# Editing a nanobody against a bacterial DUF1810 protein

The target is a bacterial DUF1810 family protein: MPDNDVTRFTIAQEGVLEEVEAELEAGKKRSHWMWFIFPQLVQLGHSPTARYFGVADLAEARRYLADPILGDRLRRHVRLVLRHQGRTAREILGTPDDAKLRSCLTLFKAAASGPEDARLFQDGLDRFYGGEPDPRTTRLLEG

The starting binder is this nanobody, numbered sequentially: DVQLVESGGGLVQPGGSLRLSCAASESIASIGLVAWYRQGPGEQRELVAVITRRGRAAYADSVKGRFTISRDNAKNMVYLLMSNLRPEDTAVYYCNRGTDGPWGQGTQVTVSS

Folding the sequences together gives this model.
């Protein structure tokens, strides 16, 4: 039985958080961290890291966002990305990580328990993706 | 770029123990995360353990309680101590910085009665 505890994210992030935040503040991702900093549904990935850090379902995404450490980090990291006006997600994150951010924002908008979080994640979709959610994530959440 | 090289594999009986080593080409004190992966015959490669710069560790459920990842910054080494080994643990084991590759040659662990 996989561990339903989101602690795996908290631990992995601790090891790299300084590098991640420096890269986000600079507006250019230079190292490998997408799956555990901007998580996505597990069905969307095929690598060993994707299988380990992939979010199992909406219930886990809700637990992630409600976690006082992980939720605060995700909001902070999305805000750091949003500071880079005039840059595309591809310029900030590269390919395919730009598509992973769309999936993450779509998932966590659906997981949001209140309007402030929903607006934050929608702001990301609006800025970088024309307001359009990731259709693969939407379909997986429907069923 | 820091290279991480695996060693310490071998043949062991069920219930036995083995310690794998992951040697770094440079100081590991600056490496925020090291991960061990494995790939069994006919299986997909899986992440089995991670350790952070501060020594915190997380494990896949399949190895929890049996495997211990540790680091020794003075020796530039990360270790995977595998205890109570089972035939299902037979695999090539890999270490890297949690990057899902590029993959080294790995080190073979065979658990056989």
């Amino acid at each position: 039985m996989p561990d339903n505890d989101v602690t795996r994210f908290t631990i992995a992030q601790e090891g790299v958080l300084e590098e991640v935040e420096a890269e986000l503040e600079a507006g250019k991702k230079r190292s490998h961290w997408m799956w555990f900093i901007f998580p996505q549904l597990v069905q969307l990935g095929h690598s060993p890291t994707a299988r380990y850090f992939g979010v199992a379902d909406l219930a886990e995404a809700r637990r992630y966002l409600a976690d006082p450490i992980l939720g605060d980090r995700l909001r902070r990291h999305v805000r750091l990305v949003l500071r880079h006006q005039g840059r595309t997600a591809r310029e900030i994150l590269g390919t395919p990580d730009d598509a992973k951010l769309r999936s993450c924002l779509t998932l966590f908008k659906a997981a949001a328990s209140g309007p402030e979080d929903a607006r934050l994640f929608q702001d990301g979709l609006d800025r970088f993706y024309g307001g359009e959610p990731d259709p693969r994530t939407t379909r997986l959440l429907e069923g | 770029d820091v290279q991480l090289v695996e060693s310490g594999g071998g043949l062991v009986q069920p219930g036995g123990s083995l310690r794998l080593s992951c040697a770094a080409s440079e100081s590991i004190a600056s490496i925020g995360l090291v991960a061990w992966y494995r790939q069994g015959p006919g299986e997909q490669r899986e992440l089995v353990a991670v350790i952070t710069r501060r020594g915190r560790a997380a494990y896949a459920d399949s190895v929890k309680g049996r495997f211990t990842i540790s680091r020794d910054n003075a020796k530039n080494m990360v270790y995977l101590l595998m205890s109570n080994l089972r035939p299902e643990d037979t695999a090539v084991y890999y270490c890297n910085r949690g990057t899902d590759g590029p993959w080294g040659q790995g080190t073979q662990v065979t658990v056989s009665s």

All structures and effects of edits here are computed predictions, not measurements.

## 1. Arg53 to Lys

Does changing the binder's Arg53 to Lys hurt or help binding? Neither, by prediction, so the starting design remains the baseline. Both side chains at this CDR2 position are positive, and both only graze the target's Gly15 and Glu18.

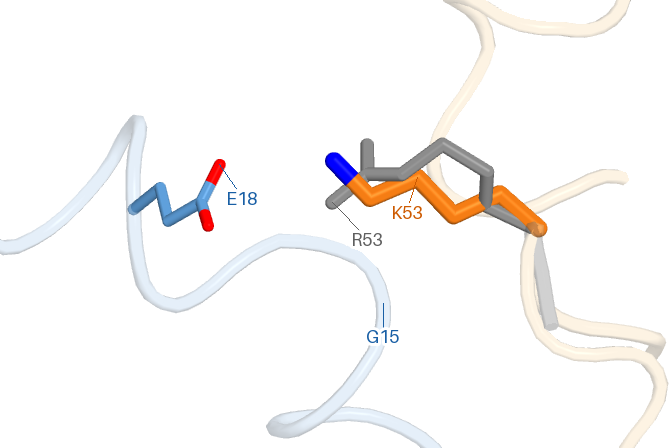
Arg53 to Lys, with the old side chain gray, the new one orange, and target Gly15 and Glu18 blue. In every panel, a dashed line is a polar contact in that particular model; the text follows the consensus of the predictions, so the two can differ.

## 2. Gly98 to Lys

Can a mutant with Gly98 to Lys in CDR3 out-bind the baseline? No, it is predicted to fall far short. Glycine's backbone hydrogen-bonds to target His32, which lysine merely brushes. Binder Tyr37 also loses its hydrogen bond to target Thr49, and binder Arg54 its salt bridge with target Glu14, suggesting that a long, charged side chain here unsettles the wider interface.

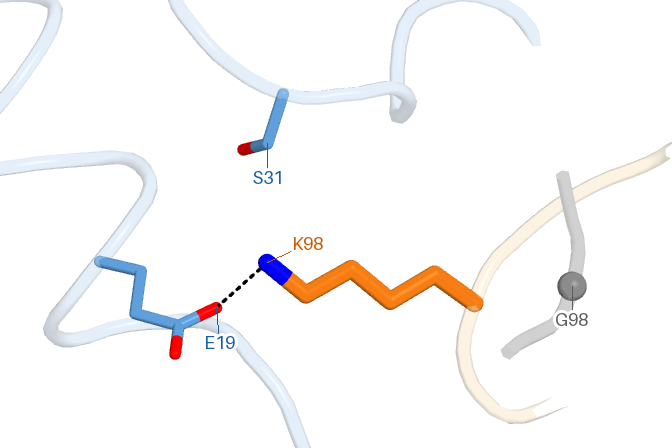
Gly98 to Lys, with target Glu19 and Ser31.

## 3. Arg53 to Leu, Arg54 to Phe, Gly98 to Asp

Is complex formation favored or disfavored by Arg53 to Leu, Arg54 to Phe and Gly98 to Asp together? Strongly disfavored, as modelled. The mutant cannot be placed reliably, so its contacts are unknown. Phenylalanine cannot replace Arg54's salt bridge with target Glu14, but any of the edits could be responsible.

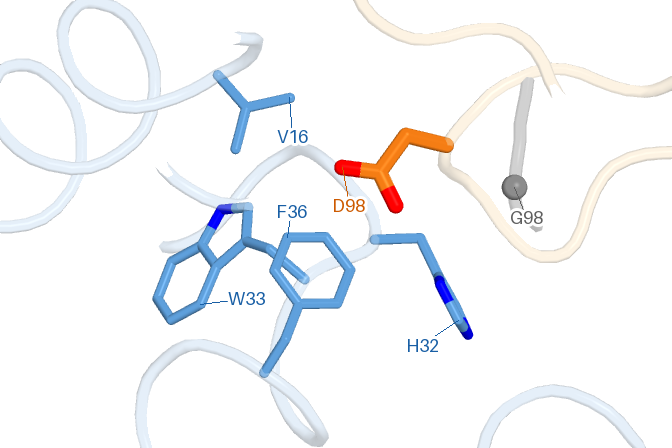
Gly98 to Asp, laid onto the baseline pose beside target Val16, His32, Trp33 and Phe36.

## 4. Thr52 to Gly

Does Thr52 to Gly in CDR2 hurt or help? It helps predicted binding, and this mutant becomes the baseline. Threonine rests against target Ile11 and Gly15, whereas glycine hardly reaches Ile11. Binder Val50 now meets target Tyr52, and binder Ala58 shifts from target Ile11 to Arg8. Removing a branched side chain may let CDR2 settle more comfortably along this helix.

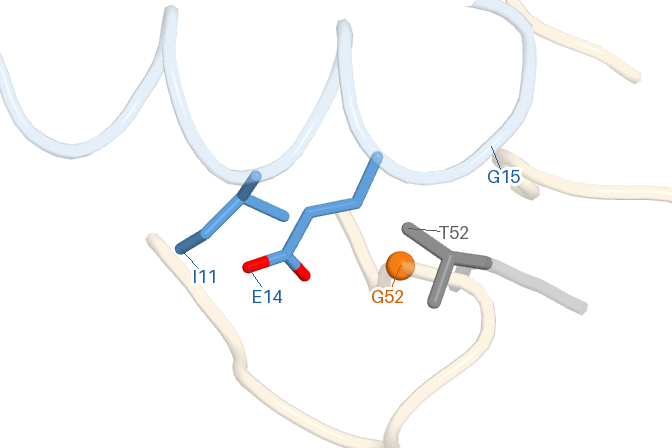
Thr52 to Gly, with target Ile11, Glu14 and Gly15.

## 5. Gly98 to Leu

Can the Gly98 to Leu mutant out-bind the baseline? No, the prediction is a tie, and glycine stays. Where glycine only skims target Thr49, leucine lies against the rings of Phe36 and Phe53. Binder Leu33 gains target Val16, but binder Val50 loses target Tyr52, so gains and losses may cancel.

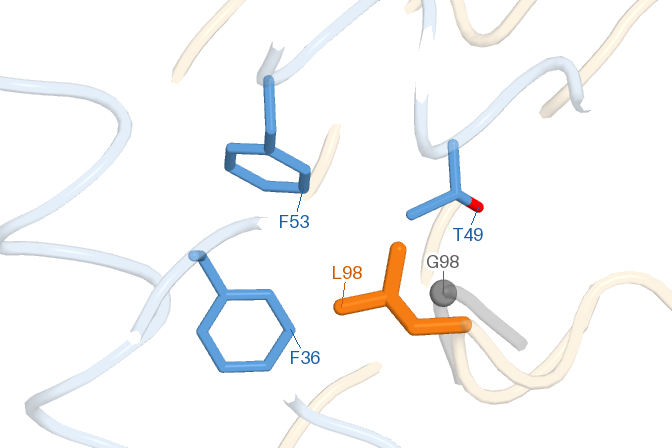
Gly98 to Leu, with target Phe36, Thr49 and Phe53.

## 6. Leu33 to Arg

Does Leu33 to Arg in CDR1 favor or disfavor the complex? It is predicted to disfavor it heavily. Leucine sits against target Ala12 and Phe53, while arginine meets Val16 and Phe36 in a different binding pose. This nonpolar patch probably accommodates a large, charged group poorly.

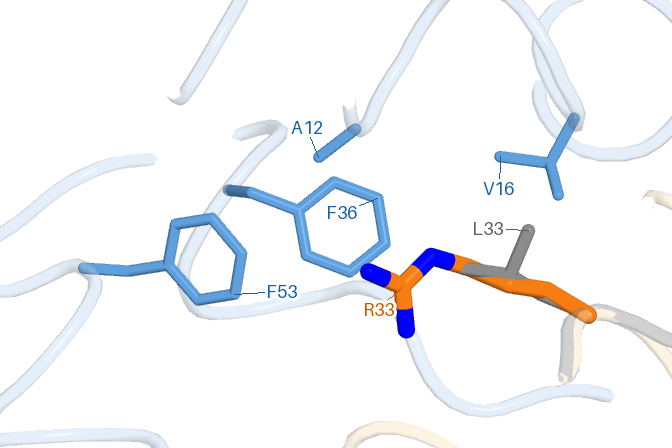
Leu33 to Arg, with the old binder laid onto the new pose near target Ala12, Val16, Phe36 and Phe53.

## 7. Arg53 to Lys, Ala58 to Pro, Tyr59 to Phe

Do Arg53 to Lys, Ala58 to Pro and Tyr59 to Phe, all in CDR2, hurt or help? Together they hurt predicted binding. Lysine keeps the contact with target Gly15, and proline keeps target Arg8 while adding a backbone hydrogen bond to Tyr52. Position 59 trades a faint touch on target Tyr52 for one on Pro2. These contacts do not explain the decline.

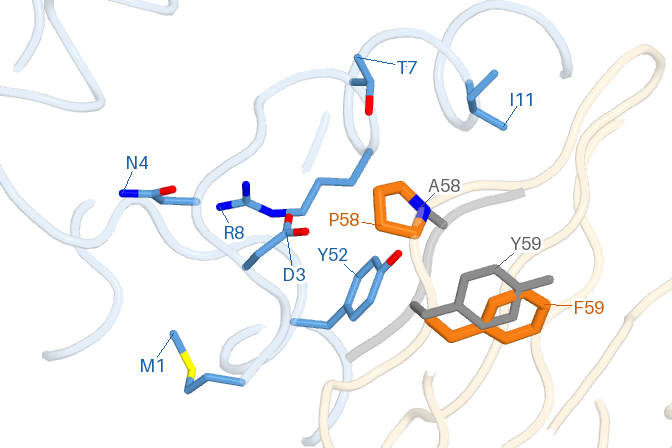
Ala58 to Pro and Tyr59 to Phe, with target residues including Arg8, Ile11 and Tyr52.

## 8. Arg53 to Pro

Can the Arg53 to Pro mutant bind better than the baseline? No, its computed binding falls short. Arginine lies against target Gly15, but with proline the binder repositions and this residue meets target Glu19. Since lysine is tolerated, the cost may come from lost charge or proline's constrained backbone.

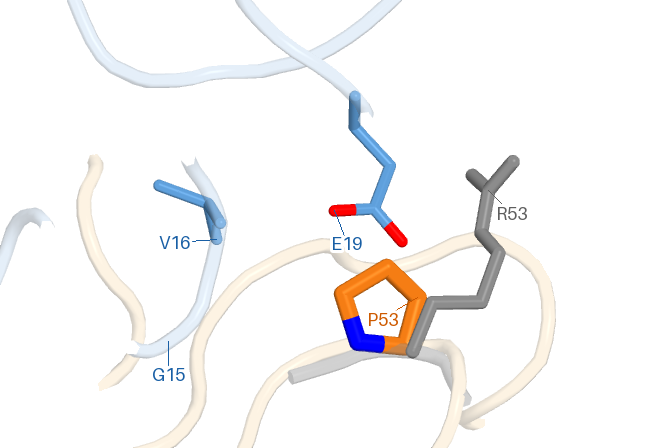
Arg53 to Pro, with the old binder laid onto the new pose near target Gly15, Val16 and Glu19.

## 9. Gly32 to Ser, Ala58 to Ser

Is association favored or disfavored by Gly32 to Ser with Ala58 to Ser? Greatly disfavored, in the prediction. In CDR1, position 32 goes from grazing target Gly15 to hydrogen-bonding with Ser31. Position 58 leaves target Arg8 for Glu14 and a bond to Ile11's backbone. The pose changes too, so new hydrogen bonds need not mean a better fit.

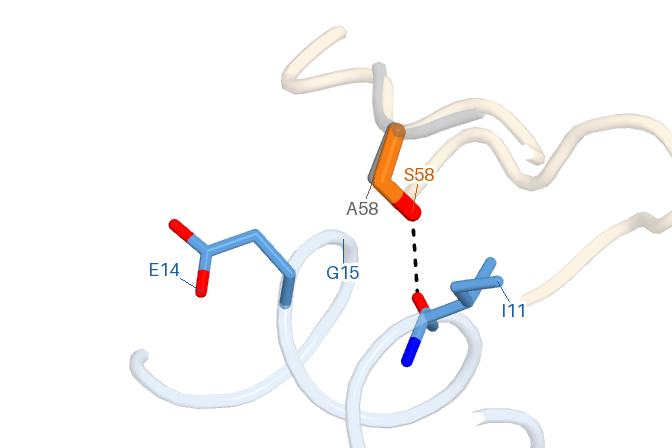
Ala58 to Ser, with the old binder laid onto the new pose near target Ile11, Glu14 and Gly15.

## 10. Arg53 to Ser, Ala58 to Asn

Does pairing Arg53 to Ser with Ala58 to Asn hurt or help? It hurts modelled binding badly. The original residues rest on target Gly15 and Arg8, respectively, but the mutant's placement is too uncertain to show which edit matters.

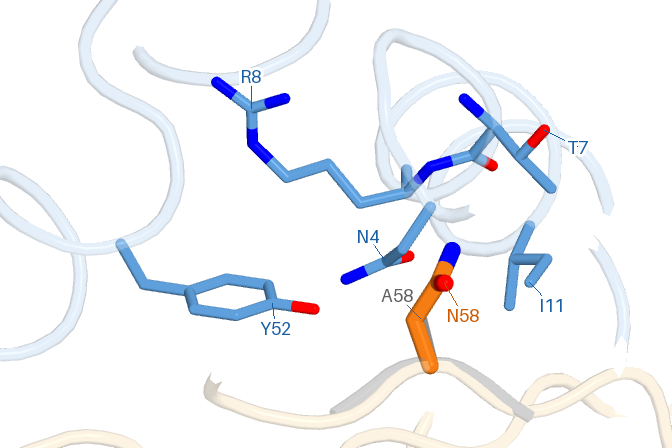
Ala58 to Asn, laid onto the baseline pose near target Thr7, Arg8, Ile11 and Tyr52.

## 11. Asp100 to Ser

Can a mutant with Asp100 to Ser in CDR3 out-bind the baseline? No, it is expected to fall well short. Aspartate nestles against target Ser47, Pro48 and Thr49, hydrogen-bonding to Ser47 and to Thr49's side chain and backbone. Serine yields no dependable pose, perhaps because a short, neutral side chain cannot sustain that network.

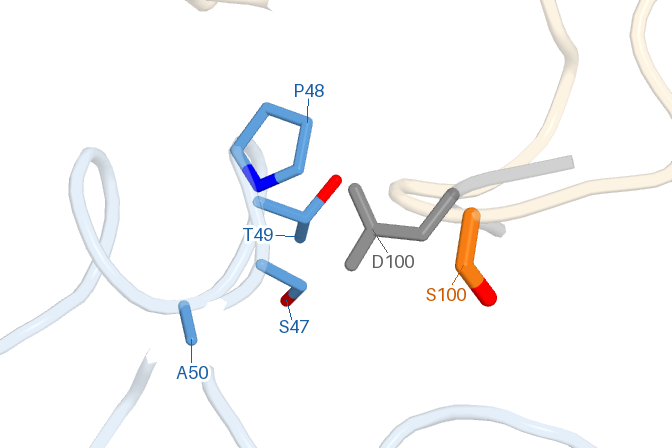
Asp100 to Ser, laid onto the baseline pose beside target Ser47, Pro48 and Thr49.

## 12. Asp100 to His

Is the complex favored or disfavored by Asp100 to His? Sharply disfavored, by prediction, with no trustworthy arrangement emerging. Histidine can form hydrogen bonds, but its bulkier ring lacks the negative charge and shape that seem to suit target Ser47 and Thr49.

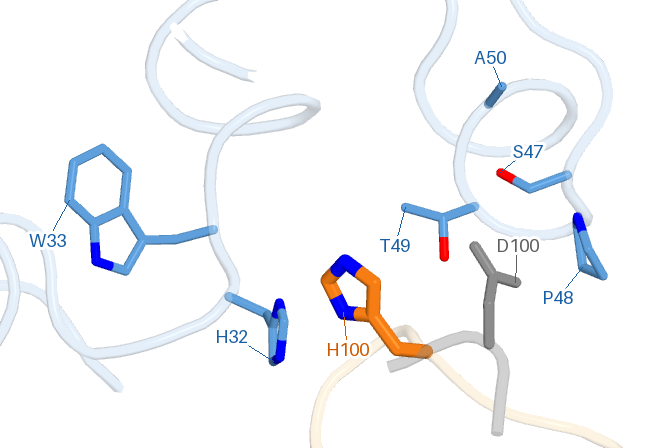
Asp100 to His, with target residues including His32, Ser47 and Thr49.

## 13. Val50 to Lys, Thr99 to Ser, Asp100 to Glu

Do Val50 to Lys, Thr99 to Ser and Asp100 to Glu hurt or help? They hurt predicted binding severely, leaving the pose unresolved. In the baseline, CDR2's Val50 contacts target Tyr52, and CDR3's Thr99 brushes target His32. Lysine adds charge at a nonpolar contact, and glutamate may overreach target Ser47 and Thr49, but the effects cannot be separated.

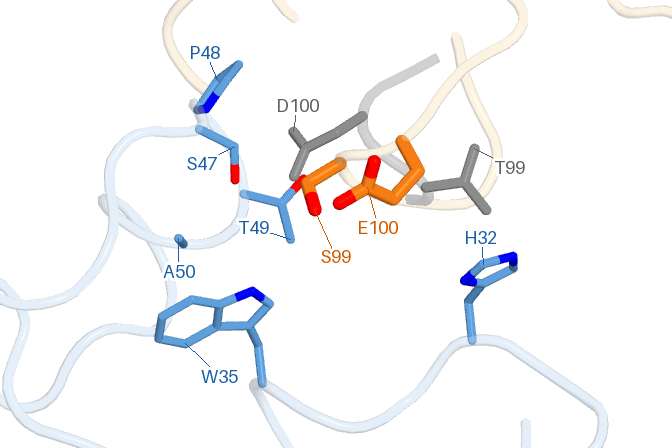
Asp100 to Glu and Thr99 to Ser, laid onto the baseline pose near target His32, Ser47 and Thr49.

## 14. Arg54 to Ser, Gly101 to Glu

Can Arg54 to Ser with Gly101 to Glu beat the baseline? Yes, predicted binding improves, and both edits are kept. Arg54 by now scarcely reaches target Glu14, whereas serine hydrogen-bonds to it through both backbone and side chain. Binder Arg53 adds a backbone bond to that glutamate, and binder Arg56 bonds to target Thr10. Position 101 in CDR3 makes no lasting contact before or after, though it could contribute indirectly.

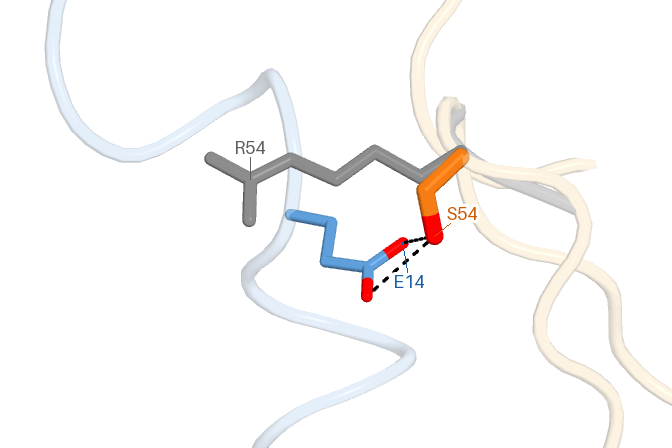
Arg54 to Ser, with target Glu14.

## 15. Gly32 to Lys, Asp100 to Asn

Do Gly32 to Lys and Asp100 to Asn favor or disfavor complex formation? They strongly disfavor it, as computed. Lysine firms up glycine's faint contacts with target Gly15 and Val16 and forms a salt bridge with Glu19. However, asparagine retains only a hydrogen bond to target Thr49, and binder Arg53 and Arg56 lose bonds to target Glu14. The new bridge apparently cannot offset these losses.

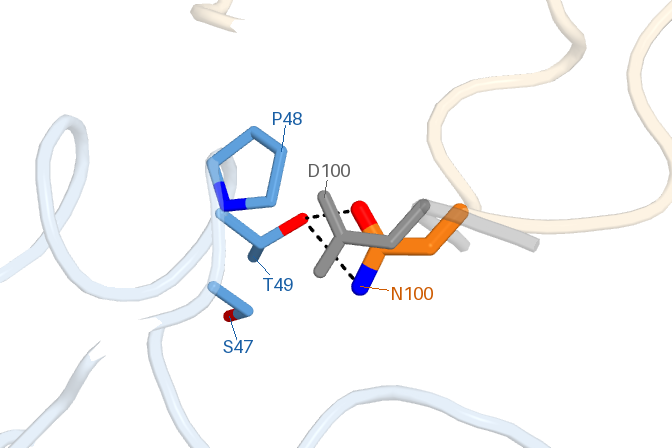
Asp100 to Asn, with target Ser47, Pro48 and Thr49.

## 16. Val50 to Ser, Ser54 to Ile, Asp100 to Leu

Do Val50 to Ser, Ser54 to Ile and Asp100 to Leu hurt or help? They hurt modelled binding. In an altered pose, position 50 moves from target Tyr52 to Ile11, and isoleucine gives up serine's bonds to target Glu14. Leucine lies against target Pro48, Thr49 and Tyr52, but can hydrogen-bond only through its backbone. Lost polar contacts may explain the drop.

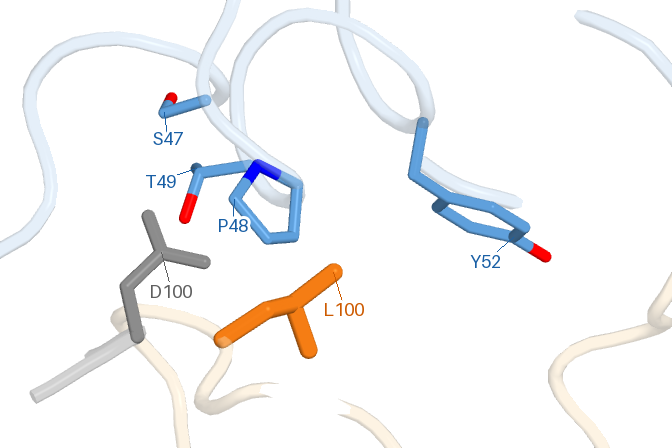
Asp100 to Leu, with target Ser47, Pro48, Thr49 and Tyr52.

## 17. Ile28 to Lys, Leu33 to Thr, Gly98 to Leu

Can a mutant with Ile28 to Lys, Leu33 to Thr and Gly98 to Leu out-bind the baseline? Yes, by prediction, and all three edits carry forward. Threonine keeps the contact with target Ala12 and adds hydrogen bonds to the backbones of Ala12 and Gly15. Position 98 goes from skimming target Thr49 to lying against Ala12, Phe36 and Phe53. Binder Arg97 gains a salt bridge with target Glu19, though binder Tyr37 and Asp100 lose hydrogen bonds.

Position 28 in CDR1 has no stable contact either way. Because Gly98 to Leu alone ties on an earlier baseline, it may need the smaller Thr33 nearby, but no mutant isolates that pairing.

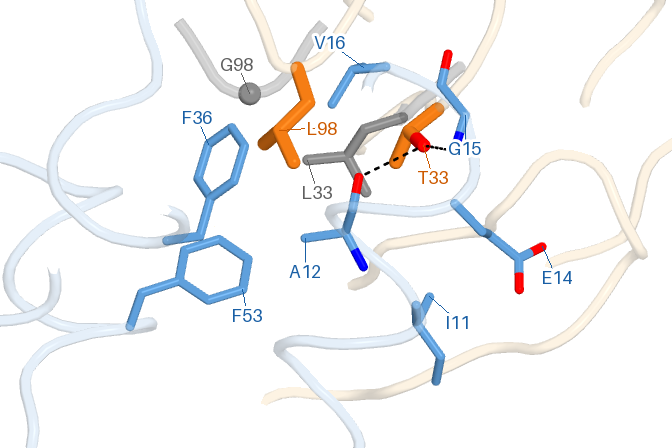
Leu33 to Thr and Gly98 to Leu, with target residues including Ala12, Gly15, Phe36 and Phe53.

## 18. Leu98 to Phe

Is complex formation favored or disfavored by Leu98 to Phe? Disfavored, as modelled, so leucine stays. Both side chains meet target Ala12, Phe36 and Phe53. Binder Tyr37 and Asp100 regain hydrogen bonds, but binder Thr99 loses target Val16 and its backbone bond with His32, and binder Gln44 its bond to target Arg51. The larger ring may nudge CDR3 out of place.

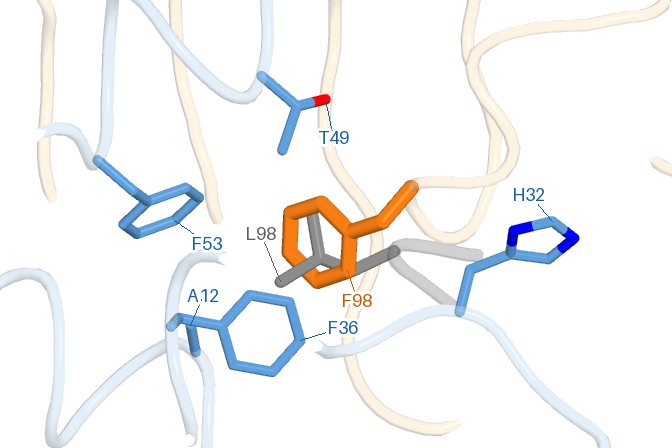
Leu98 to Phe, with target Ala12, His32, Phe36, Thr49 and Phe53.

## What this target wants

The best design is mutant 17, carrying Ile28 to Lys, Leu33 to Thr, Thr52 to Gly, Arg54 to Ser, Gly98 to Leu and Gly101 to Glu. Its interface is confidently modelled, and its predicted binding is far better than the starting design's.

Its sequence is: DVQLVESGGGLVQPGGSLRLSCAASESKASIGTVAWYRQGPGEQRELVAVIGRSGRAAYADSVKGRFTISRDNAKNMVYLLMSNLRPEDTAVYYCNRLTDEPWGQGTQVTVSS

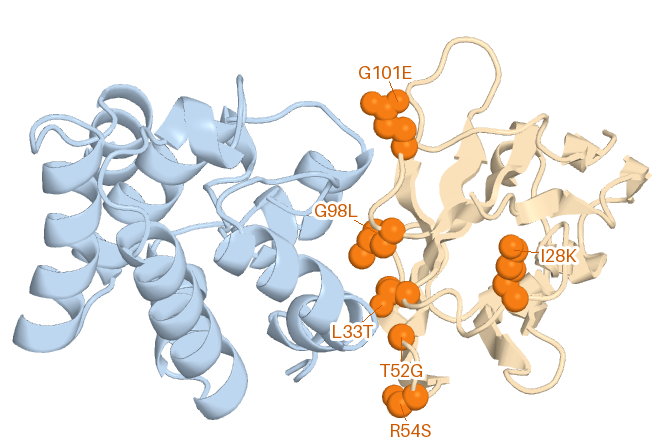
The whole final complex, with the target pale blue, the binder pale orange, and side chains that differ from the start as orange spheres.

At the target's nonpolar patch of Ala12, Phe36 and Phe53, the predictions favor a medium aliphatic side chain, binder Leu98, alongside a small hydrogen-bonding one, Thr33. In CDR2, they favor glycine at 52 and serine at 54, with Arg53 and Arg56 pairing with target Glu18 and Glu14, respectively. In CDR3, Arg97 pairs with target Glu19, and Thr99 lies against target Val16, His32 and Trp33. The binder's unedited framework residues Tyr37, Gln44, Arg45 and Leu47 cover target Pro48, Arg51 and Tyr52.

The predictions disfavor arginine at binder position 33, proline at 53, and lysine or phenylalanine at 98. They support keeping Ala58, although it is only ever edited in combination. They also favor keeping Asp100: its contacts fade in the final design, but every mutant that replaces it fares worse.